Side-chain replacements in an antibody against a KTSC domain-containing protein

The target was a KTSC domain-containing protein from Hyphomicrobiales: MLLLMEVIEHSFGSEALERALYVPARCLLFIAFRSGRIYRYEGVSEATFRDLLAAPSAGAFFNETLRHYPYSEVRDLSQAY

The starting antibody Fv, numbered sequentially along each chain, was: VH: QVQLQESGPGLVKPSETLSLTCTVSGGSLTGRPLSWVRQPPGKGLEWIGYIINQTPTPYNPSLKSRLTISVDMSKSQFSLTLSSATAADTAVYYCARSYSTSSNDASEYWGQGTLVTVSS VL: DIVMTQSPLSLPVTPGEPASISCRSSQSLLHADGNTYLAWYLQKPGQSPQLLIYLASNRLSGVPDRFSGSGSGTDFTLKISRVEAEDVGVYYCMQDLQTPYTFGQGTRLEIK

A model of the two together, with the target as the first chain:
């Protein structure tokens, strides 16, 4: 592991969610939507991130759980690095 | 069956702290927003705030400076404190756990509500 | 803050007739995920609010099919195809797109 933070990338097959980048050291989760918009979610534990990956529907997990986390909209994924 | 129950003092003096606790039985405190909502007598509903997975909470900005929501996992409880109470804080207070459609427990649950009166 | 405006505020109905309640938001409730975050609640006399409709048009399990939600963007409607006595109470629309989450003023449905 570099002194820089680990970033875990995941691509979705969902109609709404395109891609996630997770930064375990900062508990940050970036979600890129197929609309082109990108949101950064704060306070996301690794356990919650793994629950997203294991969910039968990533879209349902997002609308019921993740979107209620503190967040901001970002222009691109550069903040993950 | 999941049940939520509010508890706390029904009478609070002005300038003192309003404190309420919601006890959750038959269900988890994780994975869903755990919310507080209030309703002044004869009036509409006002969202106060929530907590999810013990994460620092987004609060109603009008209450944010006076408001704390917290979870006690060992007691299956989440709580509300609102400092510097005024008569405007007189309301029925509800706790709620947000719905899910992805589990066998696909419902939204509300407590029965508890009236808190802020009066001298 | 997103302001939710309901009309009418009072709705007397004859049993067996339809009812329609309107809700308008001050900005679009469409999220980047493609969902529209508008809910409808019923508060029966002396009871806690209960969720009827989520994501603008989805009935929660156990809600009778005479209730239907529709609309998009900023304009939403709750319809009751045939009002029954048990439907009396105050109906609230609510947005949970962004904090602070906000409710409409409520529509009191009463039997004539």
């Amino acid at each position: 592991m570099l002194l820089l933070m680990e970033v875990i990338e995941h691509s979705f097959g969902s109609e709404a969610l395109e891609r996630a980048l997770y930064v375990p050291a900062r508990c940050l989760l970036f979600i890129a939507f197929r609309s082109g918009r990108i949101y950064r979610y704060e306070g996301v534990s690794e356990a919650t991130f793994r629950d997203l990956l294991a969910a039968p529907s990533a879209g349902a997990f997002f609308n019921e759980t993740l979107r209620h986390y503190p967040y901001s909209e970002v222009r691109d994924l550069s903040q993950a690095y | 069956q999941v049940q939520l129950q509010e508890s706390g003092p029904g009478l609070v003096k002005p300038s003192e702290t309003l404190s309420l606790t919601c006890t959750v039985s038959g269900g988890s405190l994780t994975g869903r927003p755990l919310s507080w909502v209030r309703q002044p007598p004869g009036k509409g509903l006002e969202w106060i705030g929530y907590i999810i997975n013990q994460t620092p909470t987004p609060y109603n900005p009008s209450l944010k400076s006076r408001l704390t929501i917290s979870v006690d996992m060992s007691k299956s409880q989440f709580s509300l404190t609102l400092s510097s109470a005024t008569a405007a804080d007189t309301a029925v207070y509800y706790c709620a756990r947000s719905y899910s459609t992805s589990s066998n427990d696909a419902s939204e649950y509300w407590g029965q509500g508890t009236l808190v009166t802020v009066s001298s | 803050d997103i302001v939710m405006t309901q009309s009418p505020l009072s709705l007397p109905v004859t049993p067996g007739e339809p009812a329609s309640i309107s809700c308008r938001s001050s900005q679009s409730l469409l999220h980047a995920d493609g969902n529209t975050y508008l809910a409808w609640y019923l508060q029966k006399p002396g009871q806690s609010p209960q969720l009827l409709i989520y994501l603008a048009s989805n009935r929660l399990s156990g809600v009778p099919d005479r209730f239907s939600g529709s609309g998009s963007g900023t304009d939403f409607t709750l319809k009751i195809s045939r009002v029954e006595a048990e439907d009396v109470g105050v109906y609230y629309c609510m947005q949970d797109l962004q904090t602070p989450y906000t409710f409409g003023q409520g529509t009191r449905l009463e039997i004539k």

All structures and outcomes here were computed, and none was measured.

The first variant changed heavy-chain Gly31 to Val, Arg32 to His and Tyr50 to Arg. The Gly31 backbone had hydrogen-bonded to target Thr65, while Tyr50 lay against target His68 and bonded to its backbone. Predicted affinity decreased sharply from that of the starting parent. No reliable complex emerged, leaving the cause open.

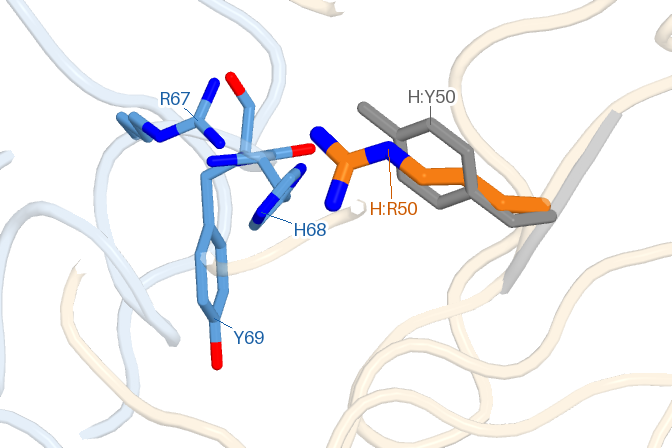
Heavy-chain Tyr50 (gray) to Arg (orange), overlaid on the parent's pose near target Arg67, His68 and Tyr69 (blue). In every panel, a dashed line is a polar contact in that particular model; the discussion ignores those that don't recur across predictions.

The second changed heavy-chain Tyr50 to Phe, Asn53 to Lys and Thr55 to Ile, and light-chain Asp96 to Ser. Asn53 and Thr55 had contacted target Tyr69, and Asp96 had formed a salt bridge with target Arg67. It scored far below the parent and could not be placed confidently, perhaps because several polar links were removed together.

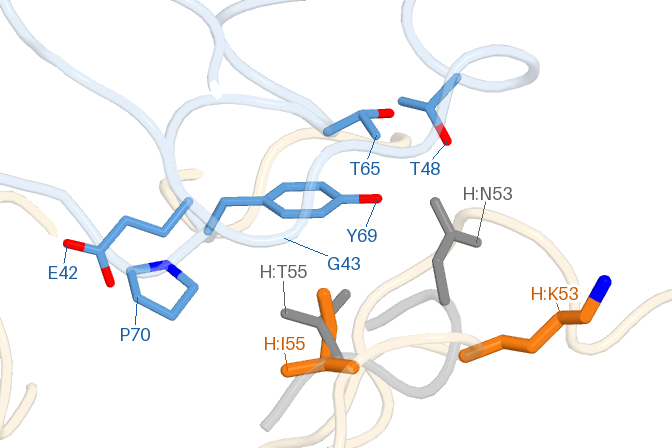
Heavy-chain Thr55 to Ile and Asn53 to Lys, overlaid near target Tyr69 and Pro70.

Next, heavy-chain Thr101 to Leu accompanied light-chain Asn35 to Asp, Tyr37 to Phe and Tyr101 to Phe. Thr101 and Tyr101 had hydrogen-bonded to target Glu64 and His68 respectively, and Tyr37 had rested on target Asn63 and Arg67. The calculation strongly disfavored the set. Its binding geometry was uncertain, though the lost hydroxyls may have mattered.

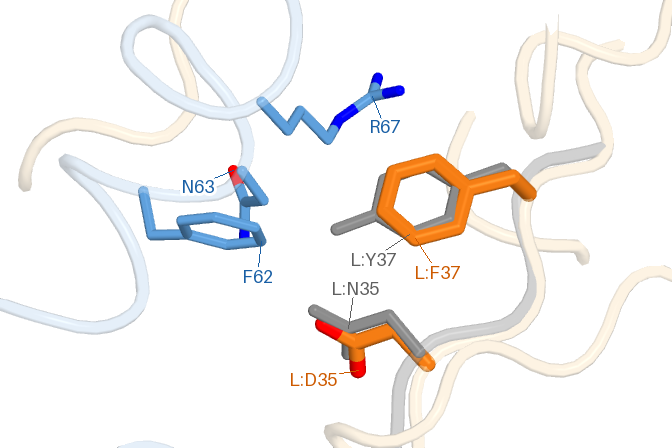
Light-chain Tyr37 to Phe and Asn35 to Asp, overlaid near target Asn63 and Arg67.

Heavy-chain Ser100 to Tyr was combined with light-chain Ala32 to Asp, Leu55 to Ser and Tyr101 to Gln. Ser100 had hydrogen-bonded to target Glu64, and Ala32 had nestled against target Phe33, Arg37 and Tyr39. This variant came out far behind in the prediction, without a dependable structure. Burying charge beside those rings was possibly costly.

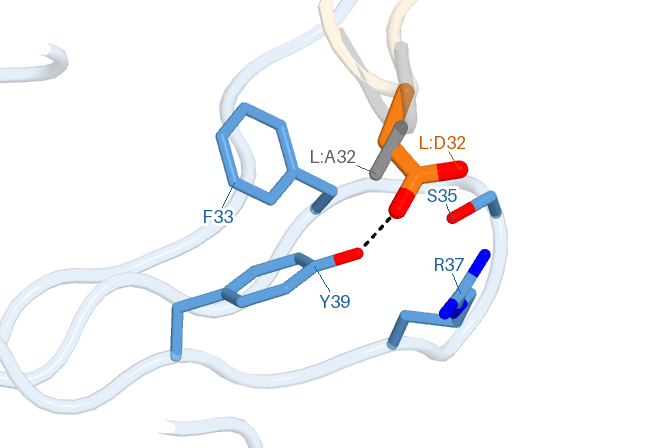
Light-chain Ala32 to Asp beside target Phe33, Arg37 and Tyr39.

The fifth variant changed heavy-chain Tyr99, which grazed target Glu64, to Lys, and light-chain Ala32 to Glu and Asp33 to Val. Asp33 had touched target Phe33 and Phe62. The combination was computed to be very unfavorable. No trustworthy arrangement resulted, and a larger, charged residue replacing Ala32 was again a suspect.

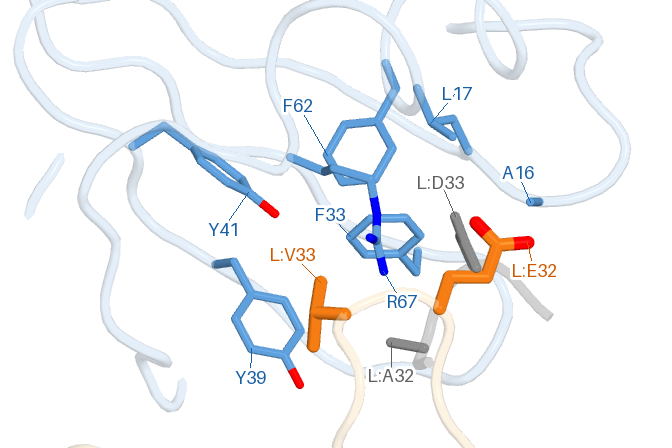
Light-chain Ala32 to Glu and Asp33 to Val near target Phe33, Tyr39 and Phe62.

The sixth changed heavy-chain Gln54 to Asn, Pro56 to Val and Ser98 to Lys. Only Pro56 had reached the target, brushing its Pro70. Predicted affinity increased, and this variant became the parent. Lys98 now lay against target His68, while light-chain Tyr101 lost its packing there. The long lysine chain may have filled space well enough to offset repulsion from nearby target Arg67, although its effect was not isolated.

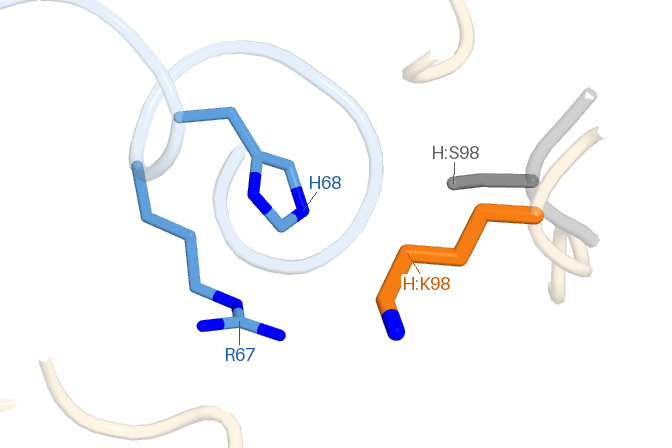
Heavy-chain Ser98 to Lys beside target Arg67 and His68.

Heavy-chain Ile52 to Leu and Ser103 to Pro followed, with light-chain Leu97 to Val. Ile52 had contacted target Thr65, His68 and Tyr69; the others made little or no contact. The variant scored above the parent and replaced it. Leu52 kept the same partners, heavy-chain Val56 settled against target Tyr69 and Pro70, and heavy-chain Thr101 moved from target Glu64 to Asn63. Subtle reshaping of the loops was a plausible cause.

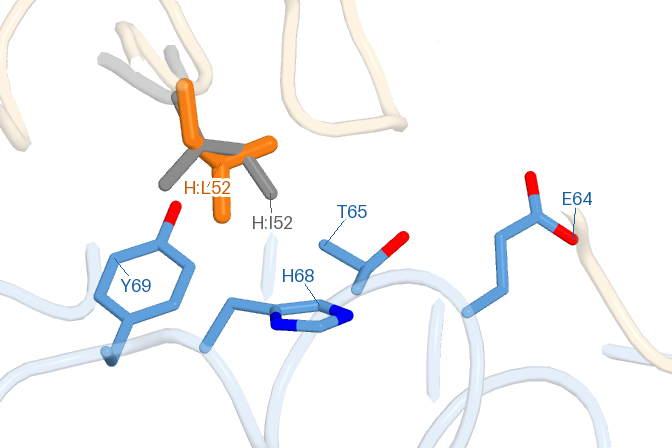
Heavy-chain Ile52 to Leu among target Thr65, His68 and Tyr69.

The eighth variant changed heavy-chain Asn53 to His, Thr55 to Gly and Asn104 to Asp. In this parent only Asn53 made steady contact, hydrogen-bonding to target Tyr69. Predicted affinity decreased greatly. His53 was disengaged, heavy-chain Asn54 took over its bond, and heavy-chain Leu52 and Ser100 lost their links to target Thr65 and Glu64. Flexible glycine may have let the loop rearrange.

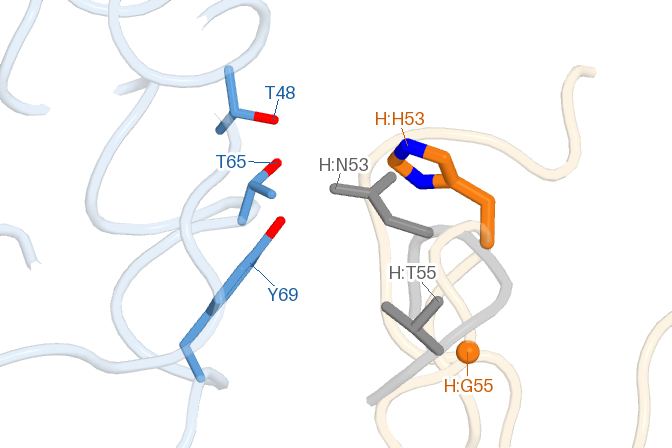
Heavy-chain Asn53 to His and Thr55 to Gly near target Thr65 and Tyr69.

Heavy-chain Tyr50 to Trp came with light-chain Tyr37 to Arg and Asp96 to Tyr. Tyr50 had held target His68, and the other two target Arg67. The result scored far below the parent, with no credible placement. Removing a negative charge and adding a positive one beside the target arginine probably contributed.

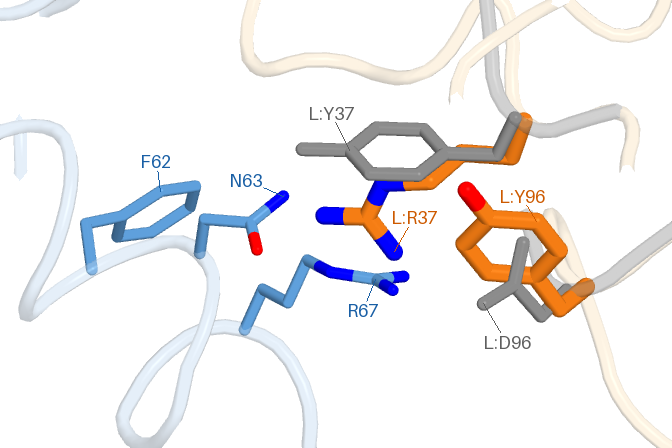
Light-chain Tyr37 to Arg and Asp96 to Tyr, overlaid near target Asn63 and Arg67.

The tenth variant changed heavy-chain Thr30 to Ser, Asn53 to His, Pro58 to Ala and Ala106 to Gln. Asn53, bonded to target Tyr69, was the only steady contact among them. The variant came out ahead in the prediction and became the parent. This time His53 both hydrogen-bonded to Tyr69 and packed against it, although heavy-chain Leu52 and Val56 lost some packing. Its polar ring may have helped, and the contrast with the eighth variant suggested that the accompanying replacements mattered.

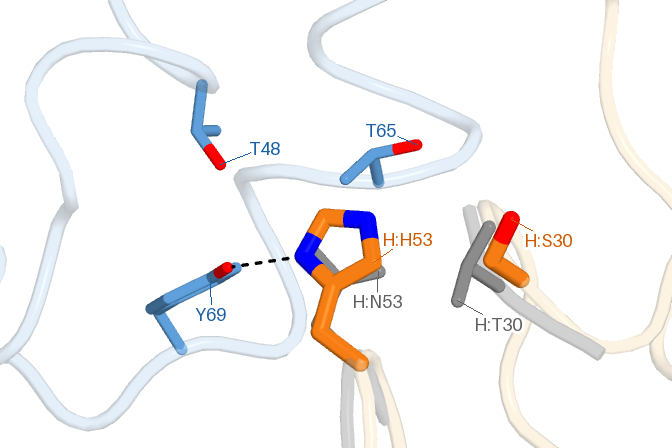
Heavy-chain Asn53 to His and Thr30 to Ser near target Thr65 and Tyr69.

Heavy-chain His53 to Asn and Thr101 to Ala were then joined by light-chain Asp33 to Glu and Tyr37 to Phe. His53 and Asp33 had touched target aromatic rings, and Thr101 and Tyr37 had both hydrogen-bonded to target Asn63. The calculation heavily disfavored this variant. Glu33 kept its neighbors, but the Asn63 bonds, the histidine's packing and a salt bridge from heavy-chain Arg32 to target Glu64 disappeared, probably a cumulative loss.

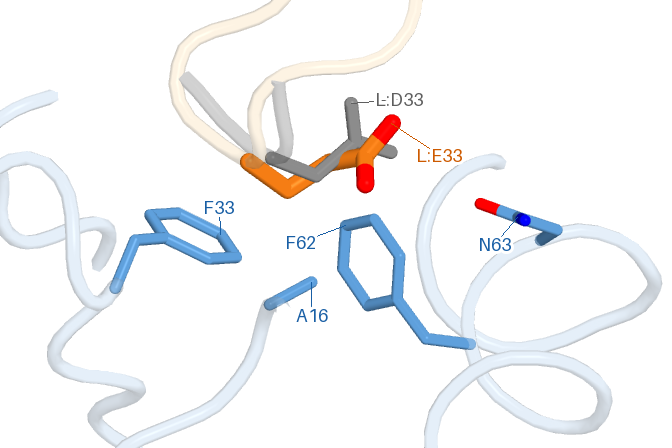
Light-chain Asp33 to Glu beside target Phe33 and Phe62.

The twelfth changed heavy-chain Tyr50 to Phe, Tyr99 to Phe and Ser102 to Asp. Tyr50 had bonded to the target His68 backbone, while the others only skimmed the target. Predicted affinity decreased. Phe50 preserved the packing but lacked the hydroxyl for that bond. This loss, or repulsion between Asp102 and target Glu64, could explain the decline.

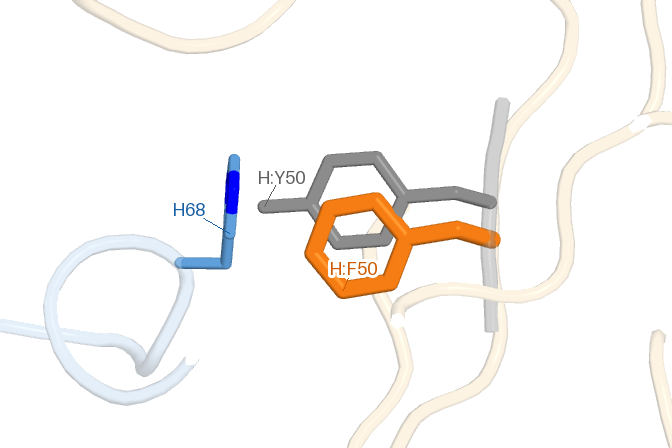
Heavy-chain Tyr50 to Phe against target His68.

Another variant changed heavy-chain Tyr50 to Ser and Thr101 to Leu, and light-chain Asp33 to Ile. Their target partners had included His68, Asn63 and Phe62, respectively. It was computed to be highly unfavorable and yielded no convincing complex. Serine was presumably too short to substitute for tyrosine, and leucine offered no side-chain hydrogen bond.

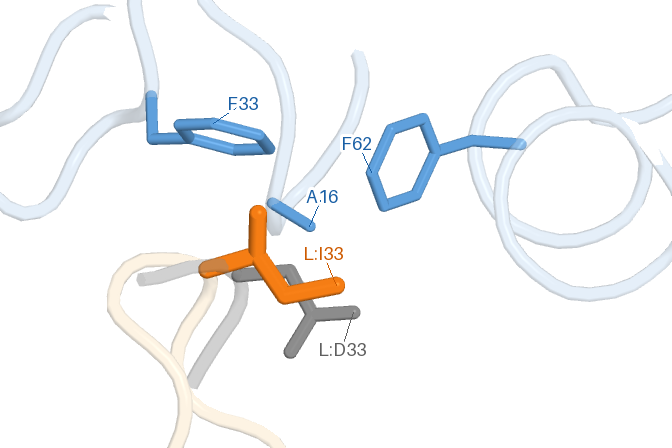
Light-chain Asp33 to Ile, overlaid near target Phe33 and Phe62.

The fourteenth changed heavy-chain His53 to Phe, Thr55 to Gly, Lys98 to Gly and Thr101 to Val. His53, Lys98 and Thr101 had engaged target Tyr69, His68 and Asn63, respectively. It fell far behind in the prediction. Phe53 and Gly98 made no lasting contact, and Val101 touched target Ala60 and Asn63 without hydrogen bonds. Heavy-chain Asn54 again bonded to Tyr69, hinting that Gly55 rearranged the loop.

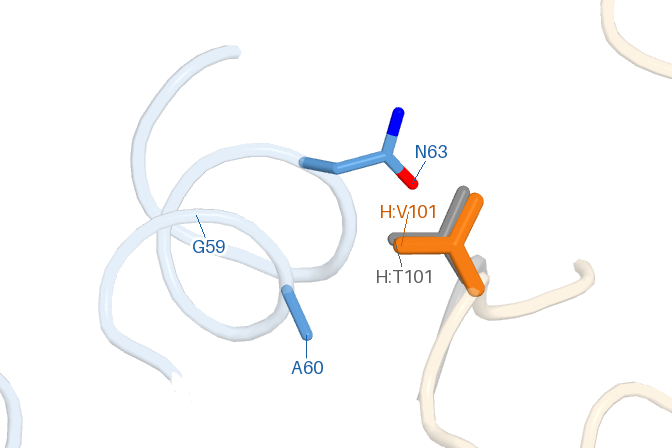
Heavy-chain Thr101 to Val beside target Ala60 and Asn63.

Heavy-chain Tyr50 to Thr, Ser100 to Lys and Ser102 to Tyr came next. Tyr50 had held target His68, Ser100 had bonded to target Glu64, and Ser102 had grazed it. Predicted affinity decreased steeply. The antibody shifted, Tyr102 met target Pro56, Thr50 was disengaged, and Glu64 lost both the serine bond and its salt bridge. The bulkier residues may have displaced the loop.

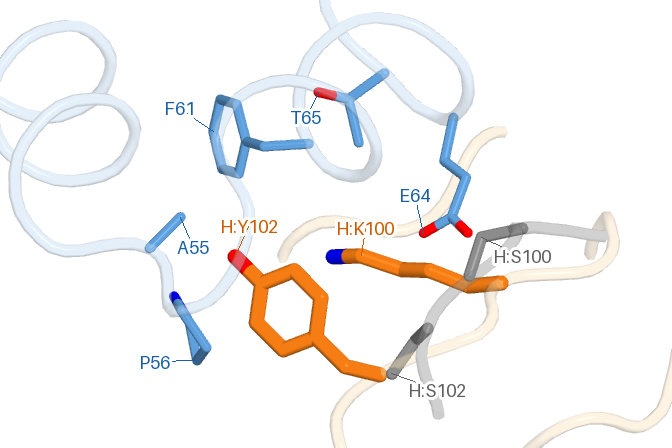
Heavy-chain Ser102 to Tyr and Ser100 to Lys near target Pro56 and Glu64, with the parent overlaid on the new pose.

The sixteenth variant changed heavy-chain Pro33 to Ser and Ser100 to Tyr, and light-chain Asp96 to Tyr. These had contacted target His68, Glu64 and Arg67, respectively. It scored far below the parent, and its orientation was unresolved. Large rings in place of small polar partners may have crowded the site.

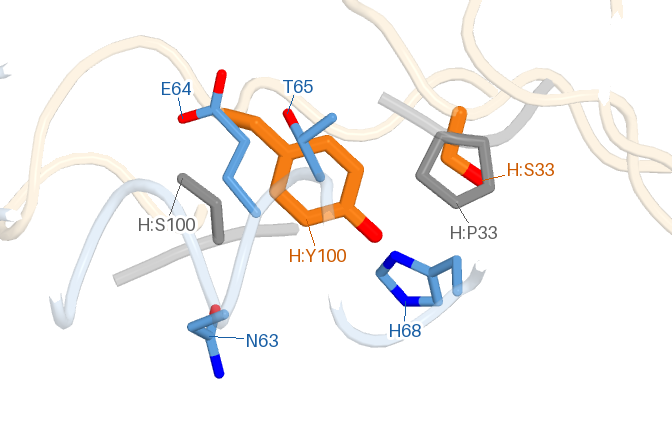
Heavy-chain Ser100 to Tyr and Pro33 to Ser, overlaid near target Glu64 and His68.

Heavy-chain Arg32 to Met and His53 to Asn were tried with light-chain Ala32 to Lys. Their target partners had included Glu64, Tyr69 and Arg37, respectively. The calculation strongly disfavored the variant and gave no reliable structure. Methionine could not keep the salt bridge, and lysine may have repelled target Arg37.

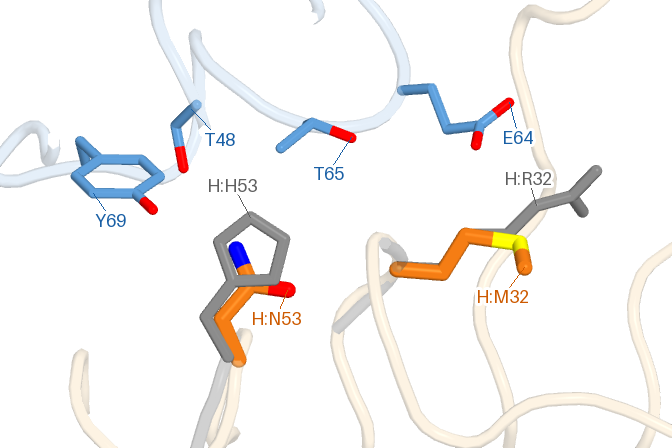
Heavy-chain His53 to Asn and Arg32 to Met, overlaid near target Glu64 and Tyr69.

The best design was the tenth variant, which retained the replacements of the sixth and seventh. Its interface was confidently modelled, and its predicted affinity was far above that of the start: VH: QVQLQESGPGLVKPSETLSLTCTVSGGSLSGRPLSWVRQPPGKGLEWIGYILHNTVTAYNPSLKSRLTISVDMSKSQFSLTLSSATAADTAVYYCARKYSTSPNDQSEYWGQGTLVTVSS VL: DIVMTQSPLSLPVTPGEPASISCRSSQSLLHADGNTYLAWYLQKPGQSPQLLIYLASNRLSGVPDRFSGSGSGTDFTLKISRVEAEDVGVYYCMQDVQTPYTFGQGTRLEIK

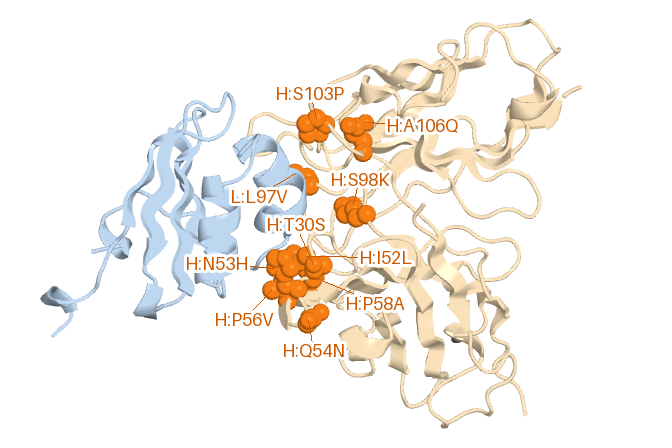
The final complex, with the target pale blue, the antibody pale orange and changed side chains as orange spheres.

Overall, the predictions favored an antibody that met target Asn63 through Tyr69 with both hydrogen bonds and close packing. On the heavy chain, this meant Thr101 for target Asn63, positive Arg32 and small, polar Ser100 for target Glu64, and the Gly31 backbone for target Thr65. Heavy-chain Pro33, Tyr50 and Lys98 surrounded target His68, while nonpolar Leu52 and Val56 and the His53 ring met target Tyr69. On the light chain, Tyr37 and acidic Asp96 held target Arg67, and His31, small Ala32 and Asp33 covered target Phe33, Tyr39 and Phe62.

The predictions disfavored variants that replaced heavy-chain Tyr50, enlarged heavy-chain Ser100, made heavy-chain Thr101 nonpolar or put glycine at heavy-chain position 55. The same held for a charge at light-chain position 32 and for losing light-chain Tyr37 or Asp96. Because replacements always came in groups, each single-position preference remained an inference.